User: The target is an ATP-binding protein from Candidatus Woesearchaeota, and the binder is a nanobody, with residues numbered straight along each chain.
Target sequence: METLHQKSPSKMEIFTAIQVCYELNEDNRKREFAGLIGAMKRLRLTKGIILTYDQEDELKIGGKPVVIKPVWKWLVECSHNQ
Starting nanobody: QVQLQESGGGLVQAGGSLRVSCAASGRRVDTLVSAWFRQAPGKEREFLAAMFGDGRVLYGDSVRGRFTISRDYAKNSVDLQLDGLRPEDTAVYYCAALVRPRDGPPPKPSLYWGQGTQVTVSS

Predicted starting complex, target first:
Amino acid sequence: METLHQKSPSKMEIFTAIQVCYELNEDNRKREFAGLIGAMKRLRLTKGIILTYDQEDELKIGGKPVVIKPVWKWLVECSHNQ
Amino acid sequence: QVQLQESGGGLVQAGGSLRVSCAASGRRVDTLVSAWFRQAPGKEREFLAAMFGDGRVLYGDSVRGRFTISRDYAKNSVDLQLDGLRPEDTAVYYCAALVRPRDGPPPKPSLYWGQGTQVTVSS
Repeated sequence: METLHQKSPSKMEIFTAIQVCYELNEDNRKREFAGLIGAMKRLRLTKGIILTYDQEDELKIGGKPVVIKPVWKWLVECSHNQ
Repeated sequence: QVQLQESGGGLVQAGGSLRVSCAASGRRVDTLVSAWFRQAPGKEREFLAAMFGDGRVLYGDSVRGRFTISRDYAKNSVDLQLDGLRPEDTAVYYCAALVRPRDGPPPKPSLYWGQGTQVTVSS
């Protein structure tokens, strides 16, 4: 029987590297992006997401899409795909 | 490993109040992003409120002004105070927690859900 509270993310999320960074700023952008891109290369993932309080953006880094998204929006999306 | 246990649901008359609690084990609540959702029969799960590790909060539009999210460090819980309850607030209330990876870039964040607590509001 399905249990929503411990179920793995959807199949599409398997192809995405996800970093949790509450706030991107001048002090941490380089580190957070480098970490995400490094994981994407190591795991051969084609997309990246950075979860934040309320920052929102869409970027391409090294030709790969990276989405900056508020955590609450991502959680809503996850709950609807259950 | 994080486990979430909701409590505090029950039956209440319209206009009443309840406090639902989401106790976490395995991690301190100030290291999580915690959120409350609810789901009424036949409806989609609805976002209610979230609290970040540093204490910032966000509320869903449908509950603005009636529900308040807070933390209880002694219980290691994130609580949702439900005021001004109406029959249409009847639902199973779920908590969720998102664990931020500590080391190494980047493991996927782990998303955990509780099993839910029933809130029933009678007319």
No laboratory measurement is involved: the structures and the effects on binding are all computed predictions. The first mutation is in CDR2, valine in place of Phe52. What does that phenylalanine do in the starting design?

Expert: Phe52 lies against the target's Tyr22, Tyr53 and Val71. Valine there is predicted to diminish binding, so the starting design remains the parent. The model no longer places residue 52 with confidence, so there are no new contacts to read. Valine is also nonpolar but much smaller, and probably fills the space less well.

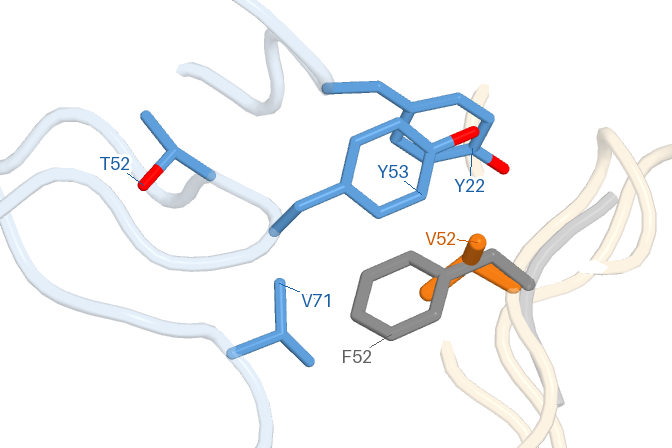
Valine in place of Phe52 (old side chain gray, new one orange, target residues blue), laid onto the earlier design's pose near the target's Tyr22, Thr52, Tyr53 and Val71. Each close-up shows one of several predicted models, with close polar atoms joined by dashes; only those that persist from model to model count as bonds in the text.

User: Next is CDR1, with lysine in place of Val33. What is the valine touching?

Expert: Val33 rests on the target's Tyr22. The lysine variant is also predicted to diminish binding, and the parent is unchanged. Again the model offers no reliable placement for the new side chain. A likely reason is charge: lysine carries one into a spot where a small nonpolar residue had sat against an aromatic ring.

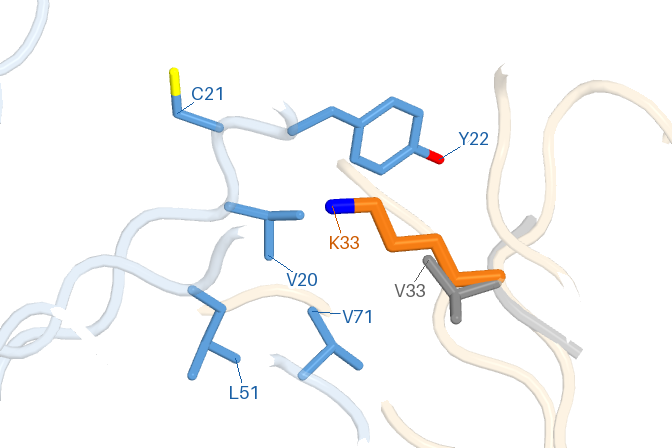
Lysine in place of Val33, laid onto the earlier design's pose, with the target's Val20, Cys21, Tyr22, Leu51 and Val71.

User: The third variant has two mutations: leucine in place of Gly53 in CDR2, and aspartate in place of Pro106 in CDR3. What were those two residues doing?

Expert: Gly53 only grazes the target's Tyr22, while Pro106 sits against its Ala39. Together, the mutations are predicted to diminish binding, and the starting design stays the parent. Neither new residue gets a trustworthy position. Either the added bulk at 53 or the negative charge at 106 could be responsible, and this variant can't separate them.

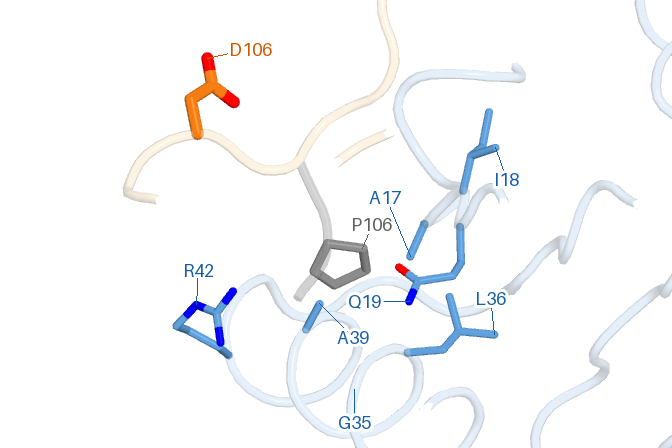
Aspartate in place of Pro106, laid onto the earlier design's pose, with the target's Ala17, Ile18, Gln19, Gly35, Leu36, Ala39 and Arg42.

User: Now arginine in place of Leu98, in CDR3. Does a charged residue have a chance there?

Expert: Leu98 packs against the target's Trp74. With arginine, binding is predicted to stay about the same, so the parent is kept. The arginine side chain hydrogen-bonds to the backbone of Trp74 and lies against Trp74 and Leu75, but the whole binder is posed differently. Arginine is long and can make both polar and nonpolar contacts, which may be how it compensates for the lost leucine.

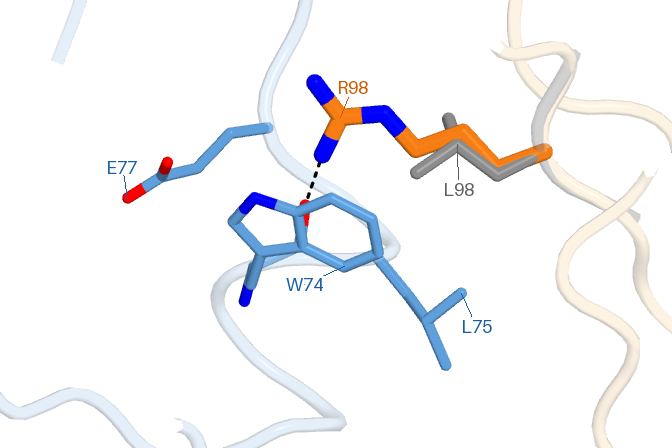
Arginine in place of Leu98, with the old binder laid onto the new pose, beside the target's Trp74, Leu75 and Glu77.

User: The next variant pairs alanine in place of Leu32, in CDR1, with leucine in place of Phe52. What do the old residues contribute?

Expert: Leu32 makes only marginal contact with the target's Tyr22; Phe52 has the contacts with Tyr22, Tyr53 and Val71 described earlier. This pair is predicted to boost binding, and both mutations carry forward into a new parent. Leu52 keeps all three of the phenylalanine's contacts. Ala32 touches Val20, and its backbone hydrogen-bonds to Tyr22. The pose shifts as well: the Gly53 backbone gains a hydrogen bond to Tyr22 and Asp54 now packs on it, while Glu44 lets go of His80. Leucine is bulkier than the valine tried before, which may be why it holds the site, but the gain belongs to the pair.

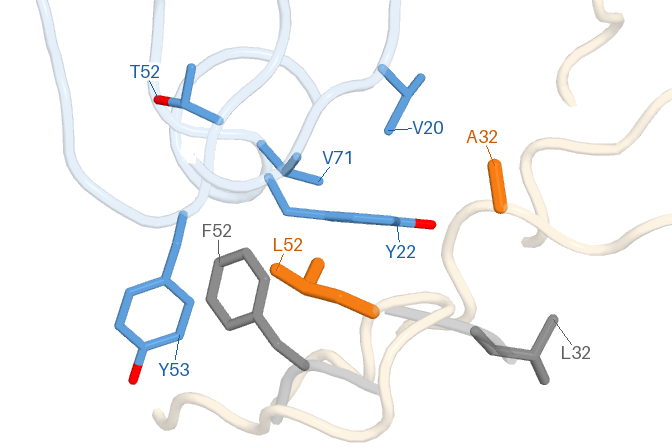
Alanine in place of Leu32 and leucine in place of Phe52, with the target's Val20, Tyr22, Thr52, Tyr53 and Val71.

User: From that parent, the following variant puts isoleucine in place of Leu111, late in CDR3. That looks like a small step. What does Leu111 hold?

Expert: It packs on the target's Met12, Trp74, Leu75 and Cys78, and its backbone pairs with that of Met12 through a hydrogen bond. Small as the step looks, it is predicted to diminish binding strongly, and the parent stays. The model loses confidence in where residue 111 goes. Isoleucine is as nonpolar as leucine, so the difference probably lies in its branched shape.

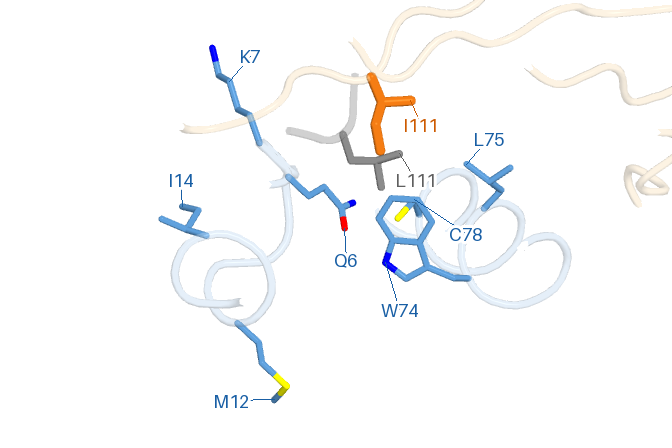
Isoleucine in place of Leu111, among the target's Gln6, Lys7, Met12, Ile14, Trp74, Leu75 and Cys78.

User: Then tyrosine in place of Pro109, also in CDR3. What is there to lose?

Expert: One contact, between Pro109 and the target's Ile18. Tyrosine is predicted to boost binding by a large margin, and it joins the parent. Tyr109 still packs on Ile18, and its backbone now hydrogen-bonds with that of Ile14. The pose shifts: Arg56 reaches Tyr22 and Leu98 reaches Ile18, whereas Phe37 leaves Ser79, Leu52 leaves Val71 and the Gly53 hydrogen bond to Tyr22 disappears. The larger aromatic side chain may simply offer Ile18 more surface.

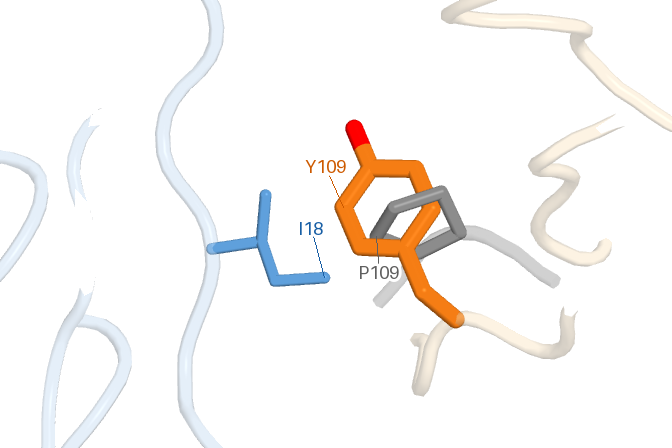
Tyrosine in place of Pro109, beside the target's Ile18.

User: Back in CDR2, the next mutation is histidine in place of Arg56. What does the arginine contact in this parent?

Expert: Only the target's Tyr22. Swapping in histidine is predicted to boost binding, and the mutation is carried forward. His56 packs on the same tyrosine, with no other change in contacts, so the contact list alone doesn't explain the gain. One possibility is that an aromatic ring suits Tyr22 better than a flexible, charged chain.

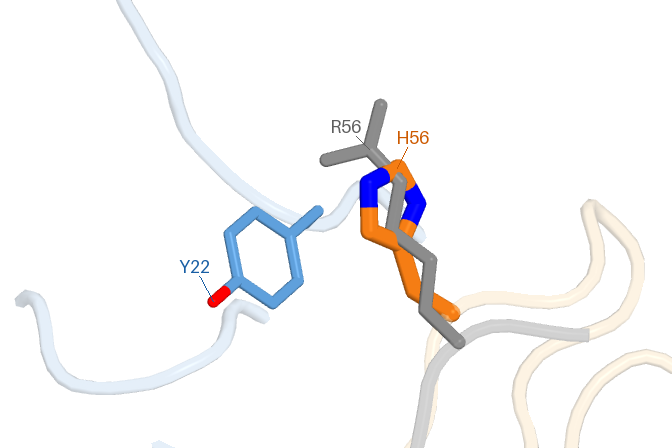
Histidine in place of Arg56, beside the target's Tyr22.

User: Another pair in CDR3: tyrosine in place of Ser110 and arginine in place of Leu111. What do they replace?

Expert: Ser110 touches the target's Lys11. Leu111 packs on Leu75 and Cys78 and keeps its backbone hydrogen bond with Met12. This variant is predicted to diminish binding strongly, leaving the parent as it was. Tyr110 reaches Lys11 and Glu13, and Lys108 also gains Glu13. Arg111 retains the backbone bond and packs on Met12, but loses Leu75 and Cys78. A charged side chain is probably a poor match for that nonpolar pocket, though Tyr110 may share the blame.

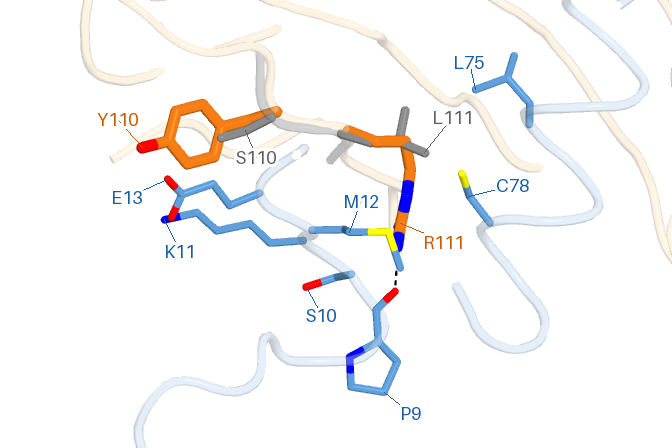
Tyrosine in place of Ser110 and arginine in place of Leu111, with the target's Pro9, Ser10, Lys11, Met12, Glu13, Leu75 and Cys78.

User: Position 56 returns, with valine in place of His56. Would any nonpolar residue do against Tyr22?

Expert: His56 has just that one contact, with the target's Tyr22. Valine is predicted to diminish binding, so histidine stays in the parent. Val56 still touches Tyr22, and there are even gains elsewhere: Pro101 on Leu43, Lys108 on Glu13, and a hydrogen bond from Tyr109's side chain to the backbone of Ile18. Leu52, however, loses Tyr22. Valine has no aromatic ring, which fits the idea that one is useful here.

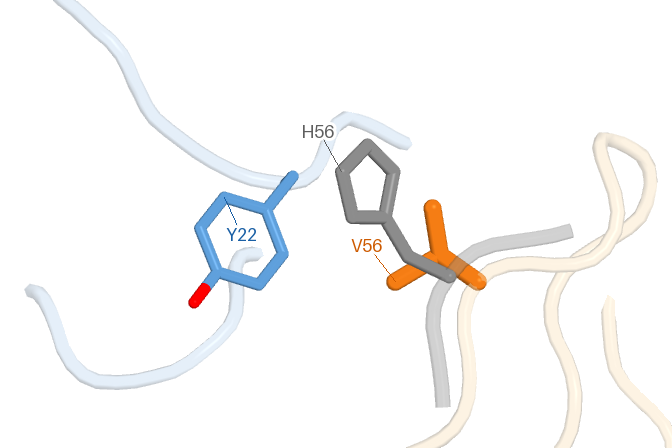
Valine in place of His56, beside the target's Tyr22.

User: Position 52 comes back too, now with threonine in place of Leu52. What does the leucine touch at this stage?

Expert: The target's Val20 and Tyr22. Threonine is predicted to diminish binding, and the parent holds. Thr52 keeps Val20 but not Tyr22; elsewhere, Arg45 gains a hydrogen bond to Ser8. Threonine is smaller than leucine and more polar, and either property could weaken its fit against these residues.

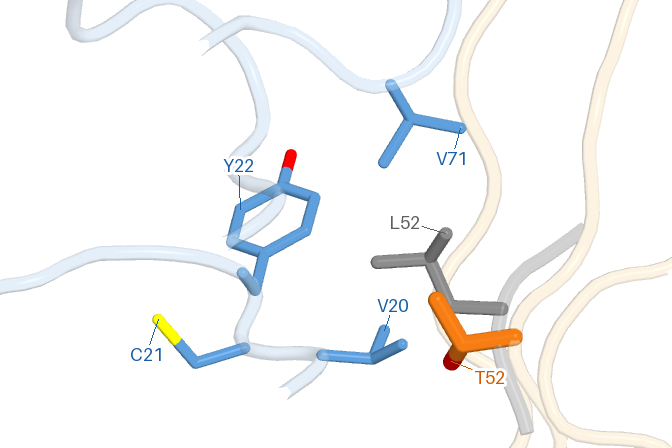
Threonine in place of Leu52, with the target's Val20, Cys21, Tyr22 and Val71.

User: The next variant again has tyrosine in place of Ser110, but this time with tyrosine in place of Leu111 as well. Does anything differ in what is being replaced?

Expert: No: Ser110 is on the target's Lys11, and Leu111 is on Leu75 and Cys78 with its backbone bonded to Met12. The double variant is predicted to diminish binding, though less severely than the one with arginine at 111. The parent is unchanged. Tyr111 keeps every contact of the leucine, Tyr110 moves to Glu13, Lys108 gains Glu13, and Trp113 trades Ser79 for Lys11. An uncharged residue may be easier to accommodate at 111 than arginine, but the contacts don't show why the pair falls short.

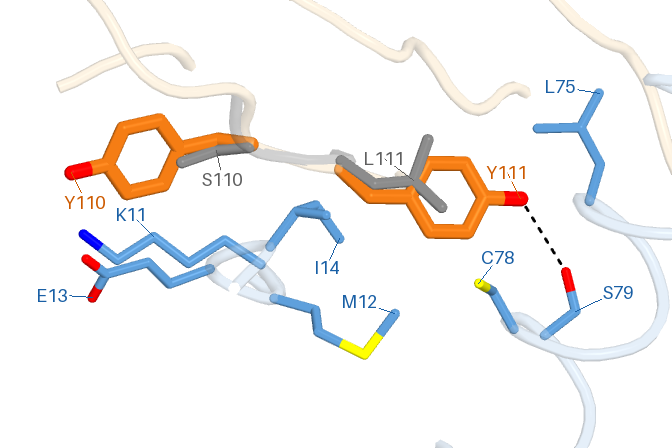
Tyrosine in place of both Ser110 and Leu111, with the target's Lys11, Met12, Glu13, Ile14, Leu75, Cys78 and Ser79.

User: What about phenylalanine in place of Leu52, the residue the starting design had?

Expert: Leu52 is still on the target's Val20 and Tyr22. Restoring phenylalanine is predicted to leave binding about level, and the parent keeps leucine. Phe52 covers more of the target, adding Thr52, Tyr53 and Val71 to the leucine's two contacts, while Tyr109 loses its backbone bond with Ile14. Both residues are large and nonpolar, which may be what counts here.

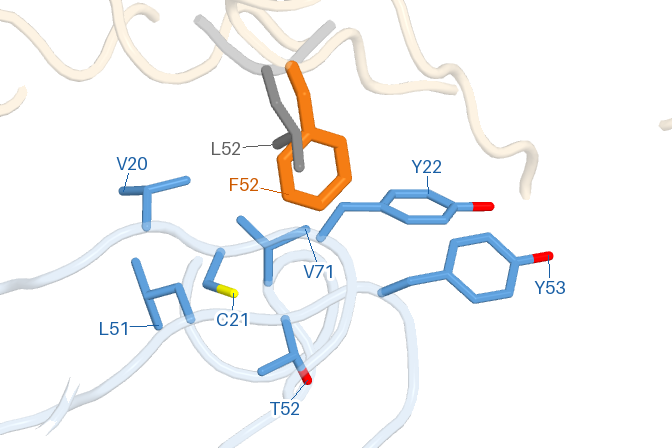
Phenylalanine in place of Leu52, with the target's Val20, Cys21, Tyr22, Leu51, Thr52, Tyr53 and Val71.

User: The same phenylalanine then appears together with tryptophan in place of Leu111. What is at stake?

Expert: The contacts of Leu52 with the target's Val20 and Tyr22, and those of Leu111 with Leu75, Cys78 and the Met12 backbone. The pair is predicted to diminish binding strongly, so neither mutation is kept. Neither new side chain is placed with any certainty. Since Phe52 alone changes little, suspicion falls on Trp111, which is probably too bulky for the leucine's place.

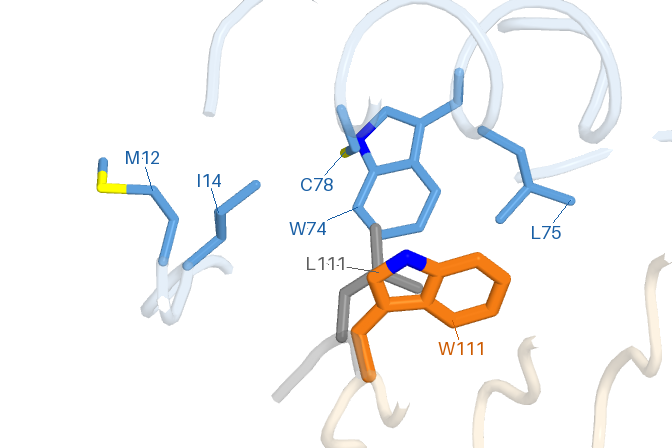
Tryptophan in place of Leu111, with the target's Met12, Ile14, Trp74, Leu75 and Cys78.

User: And phenylalanine at 52 with aspartate in place of Leu111?

Expert: The same leucine contacts are replaced: Val20 and Tyr22 of the target at 52; Leu75, Cys78 and the Met12 backbone at 111. A strong loss of binding is predicted here too, and the parent stands. Phe52 makes its broad set of contacts again, but Asp111 touches only Pro9 and Cys78. As the pose shifts, Tyr109 picks up Val20 but loses its backbone bond with Ile14, Val33 drops Val20 and Leu98 drops Ile18. With Phe52 harmless alone, the likely problem is a negative charge in a nonpolar setting.

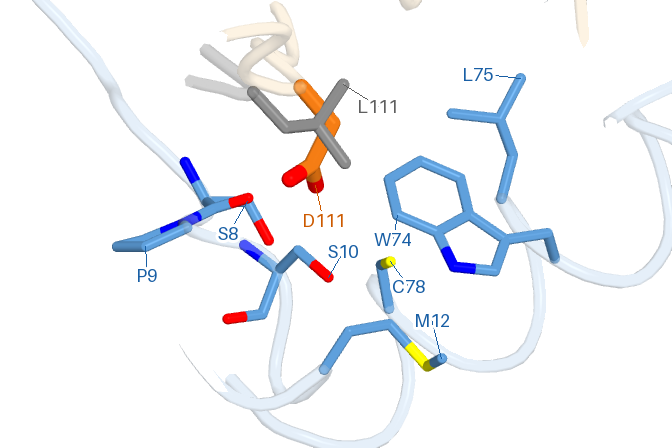
Aspartate in place of Leu111, with the target's Ser8, Pro9, Ser10, Met12, Trp74, Leu75 and Cys78.

User: Next, leucine in place of Lys108 in CDR3. Is the lysine doing much?

Expert: Very little in this parent, just slight contact with the target's Phe15 and Leu43. Even so, leucine is predicted to diminish binding strongly, and lysine stays. Leu108 actually gains contacts, packing on Leu43 and Leu45 and forming a backbone hydrogen bond with Ile14. The contacts therefore don't explain the loss.

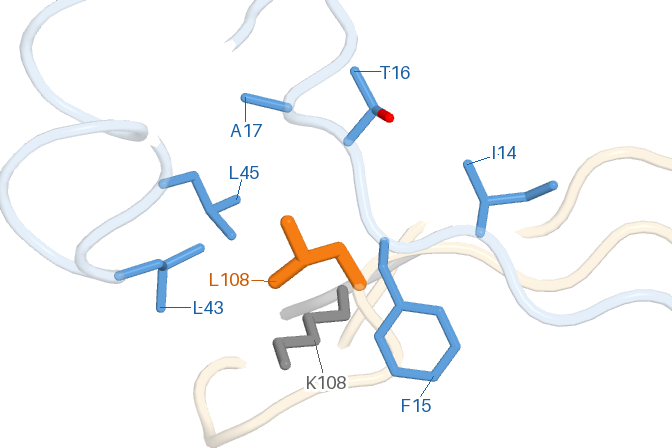
Leucine in place of Lys108, with the target's Ile14, Phe15, Thr16, Ala17, Leu43 and Leu45.

User: Then two more in CDR3: tyrosine in place of Pro107 and tryptophan in place of Tyr112. What do the old residues touch?

Expert: Pro107 just brushes the target's Leu43, and Tyr112 packs on Lys11. Together the mutations are predicted to boost binding, and both enter the parent. Tyr107 now lies on Gln19, Gly35, Leu36 and Ala39, with a backbone hydrogen bond to that of Ile18. Trp112 stays on Lys11. Phe37 gains Ser79, Glu44 gains a hydrogen bond to His80 and Pro105 gains Leu43, while Tyr109 gives up its backbone bond with Ile14. The larger tyrosine probably helps by covering more of the target, but the two mutations were not separated.

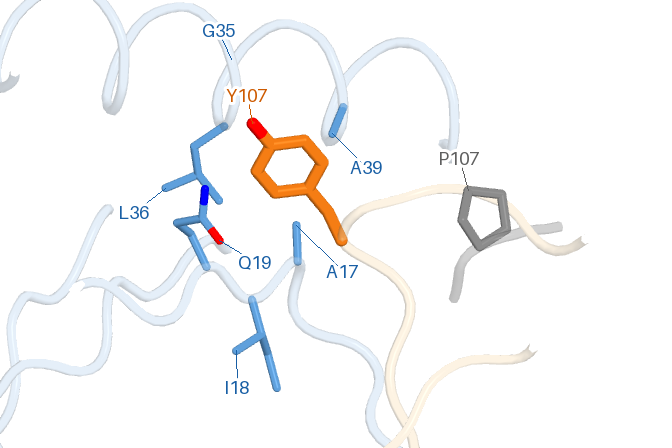
Tyrosine in place of Pro107, with the old binder laid onto the new pose, beside the target's Ala17, Ile18, Gln19, Gly35, Leu36 and Ala39.

User: Position 98 again, with glycine in place of Leu98. What does the leucine hold now?

Expert: The target's Ile18 and Trp74. Glycine is predicted to diminish binding strongly, so the parent keeps its leucine. Gly98 has no lasting contact with the target, and Val33 loses Val20. Glycine has no side chain to cover those nonpolar residues, which is the likely reason.

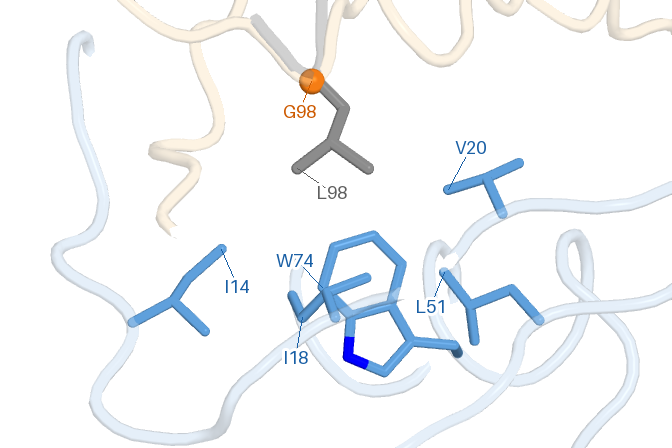
Glycine in place of Leu98, with the target's Ile14, Ile18, Val20, Leu51 and Trp74.

User: Which design is best overall, then, and how does it compare with the start?

Expert: The last parent, with Ala32, Leu52, His56, Tyr107, Tyr109 and Trp112. It is predicted to bind far better than the starting design, and its modelled interface is confident.
Best design: QVQLQESGGGLVQAGGSLRVSCAASGRRVDTAVSAWFRQAPGKEREFLAAMLGDGHVLYGDSVRGRFTISRDYAKNSVDLQLDGLRPEDTAVYYCAALVRPRDGPPYKYSLWWGQGTQVTVSS

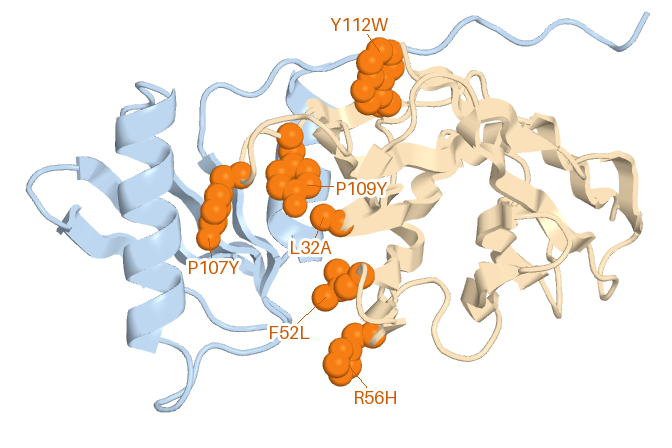
The whole final complex, with the target pale blue, the binder pale orange and the side chains that differ from the start shown as orange spheres.

User: What does this target want from a binder?

Expert: Above all, the predictions favor nonpolar side chains of the right size. At 111, against the target's Met12, Leu75 and Cys78, they favor leucine. Isoleucine alone does badly, and arginine, tyrosine, tryptophan and aspartate all fail in pairs, most clearly the last two, because their partner Phe52 is neutral alone. At 52, near Val20, Tyr22 and Val71, leucine and phenylalanine do about equally well, while the smaller valine and threonine do worse.

Position 98 needs a side chain that reaches Trp74. Leucine serves, and glycine costs a great deal; arginine matched leucine in the starting design, but in a different pose and without a later test. At 33, valine is favored over lysine beside Val20 and Val71.

Aromatic residues help in CDR3 and CDR2. Tyr109 on Ile18 brings the clearest single gain, and His56 on Tyr22 is favored over both arginine and valine. Tyr107, spread over Gln19, Gly35, Leu36 and Ala39, looks useful, but it arrived with Trp112, just as Ala32 arrived with Leu52, so their separate shares are unknown.

Lys108 is worth keeping, even though its contacts don't show why leucine fails there. The predictions advise against charge at 111 and against shrinking 52 or 98. They also caution against combining leucine at 53 with aspartate at 106, though which of the two does the harm remains open.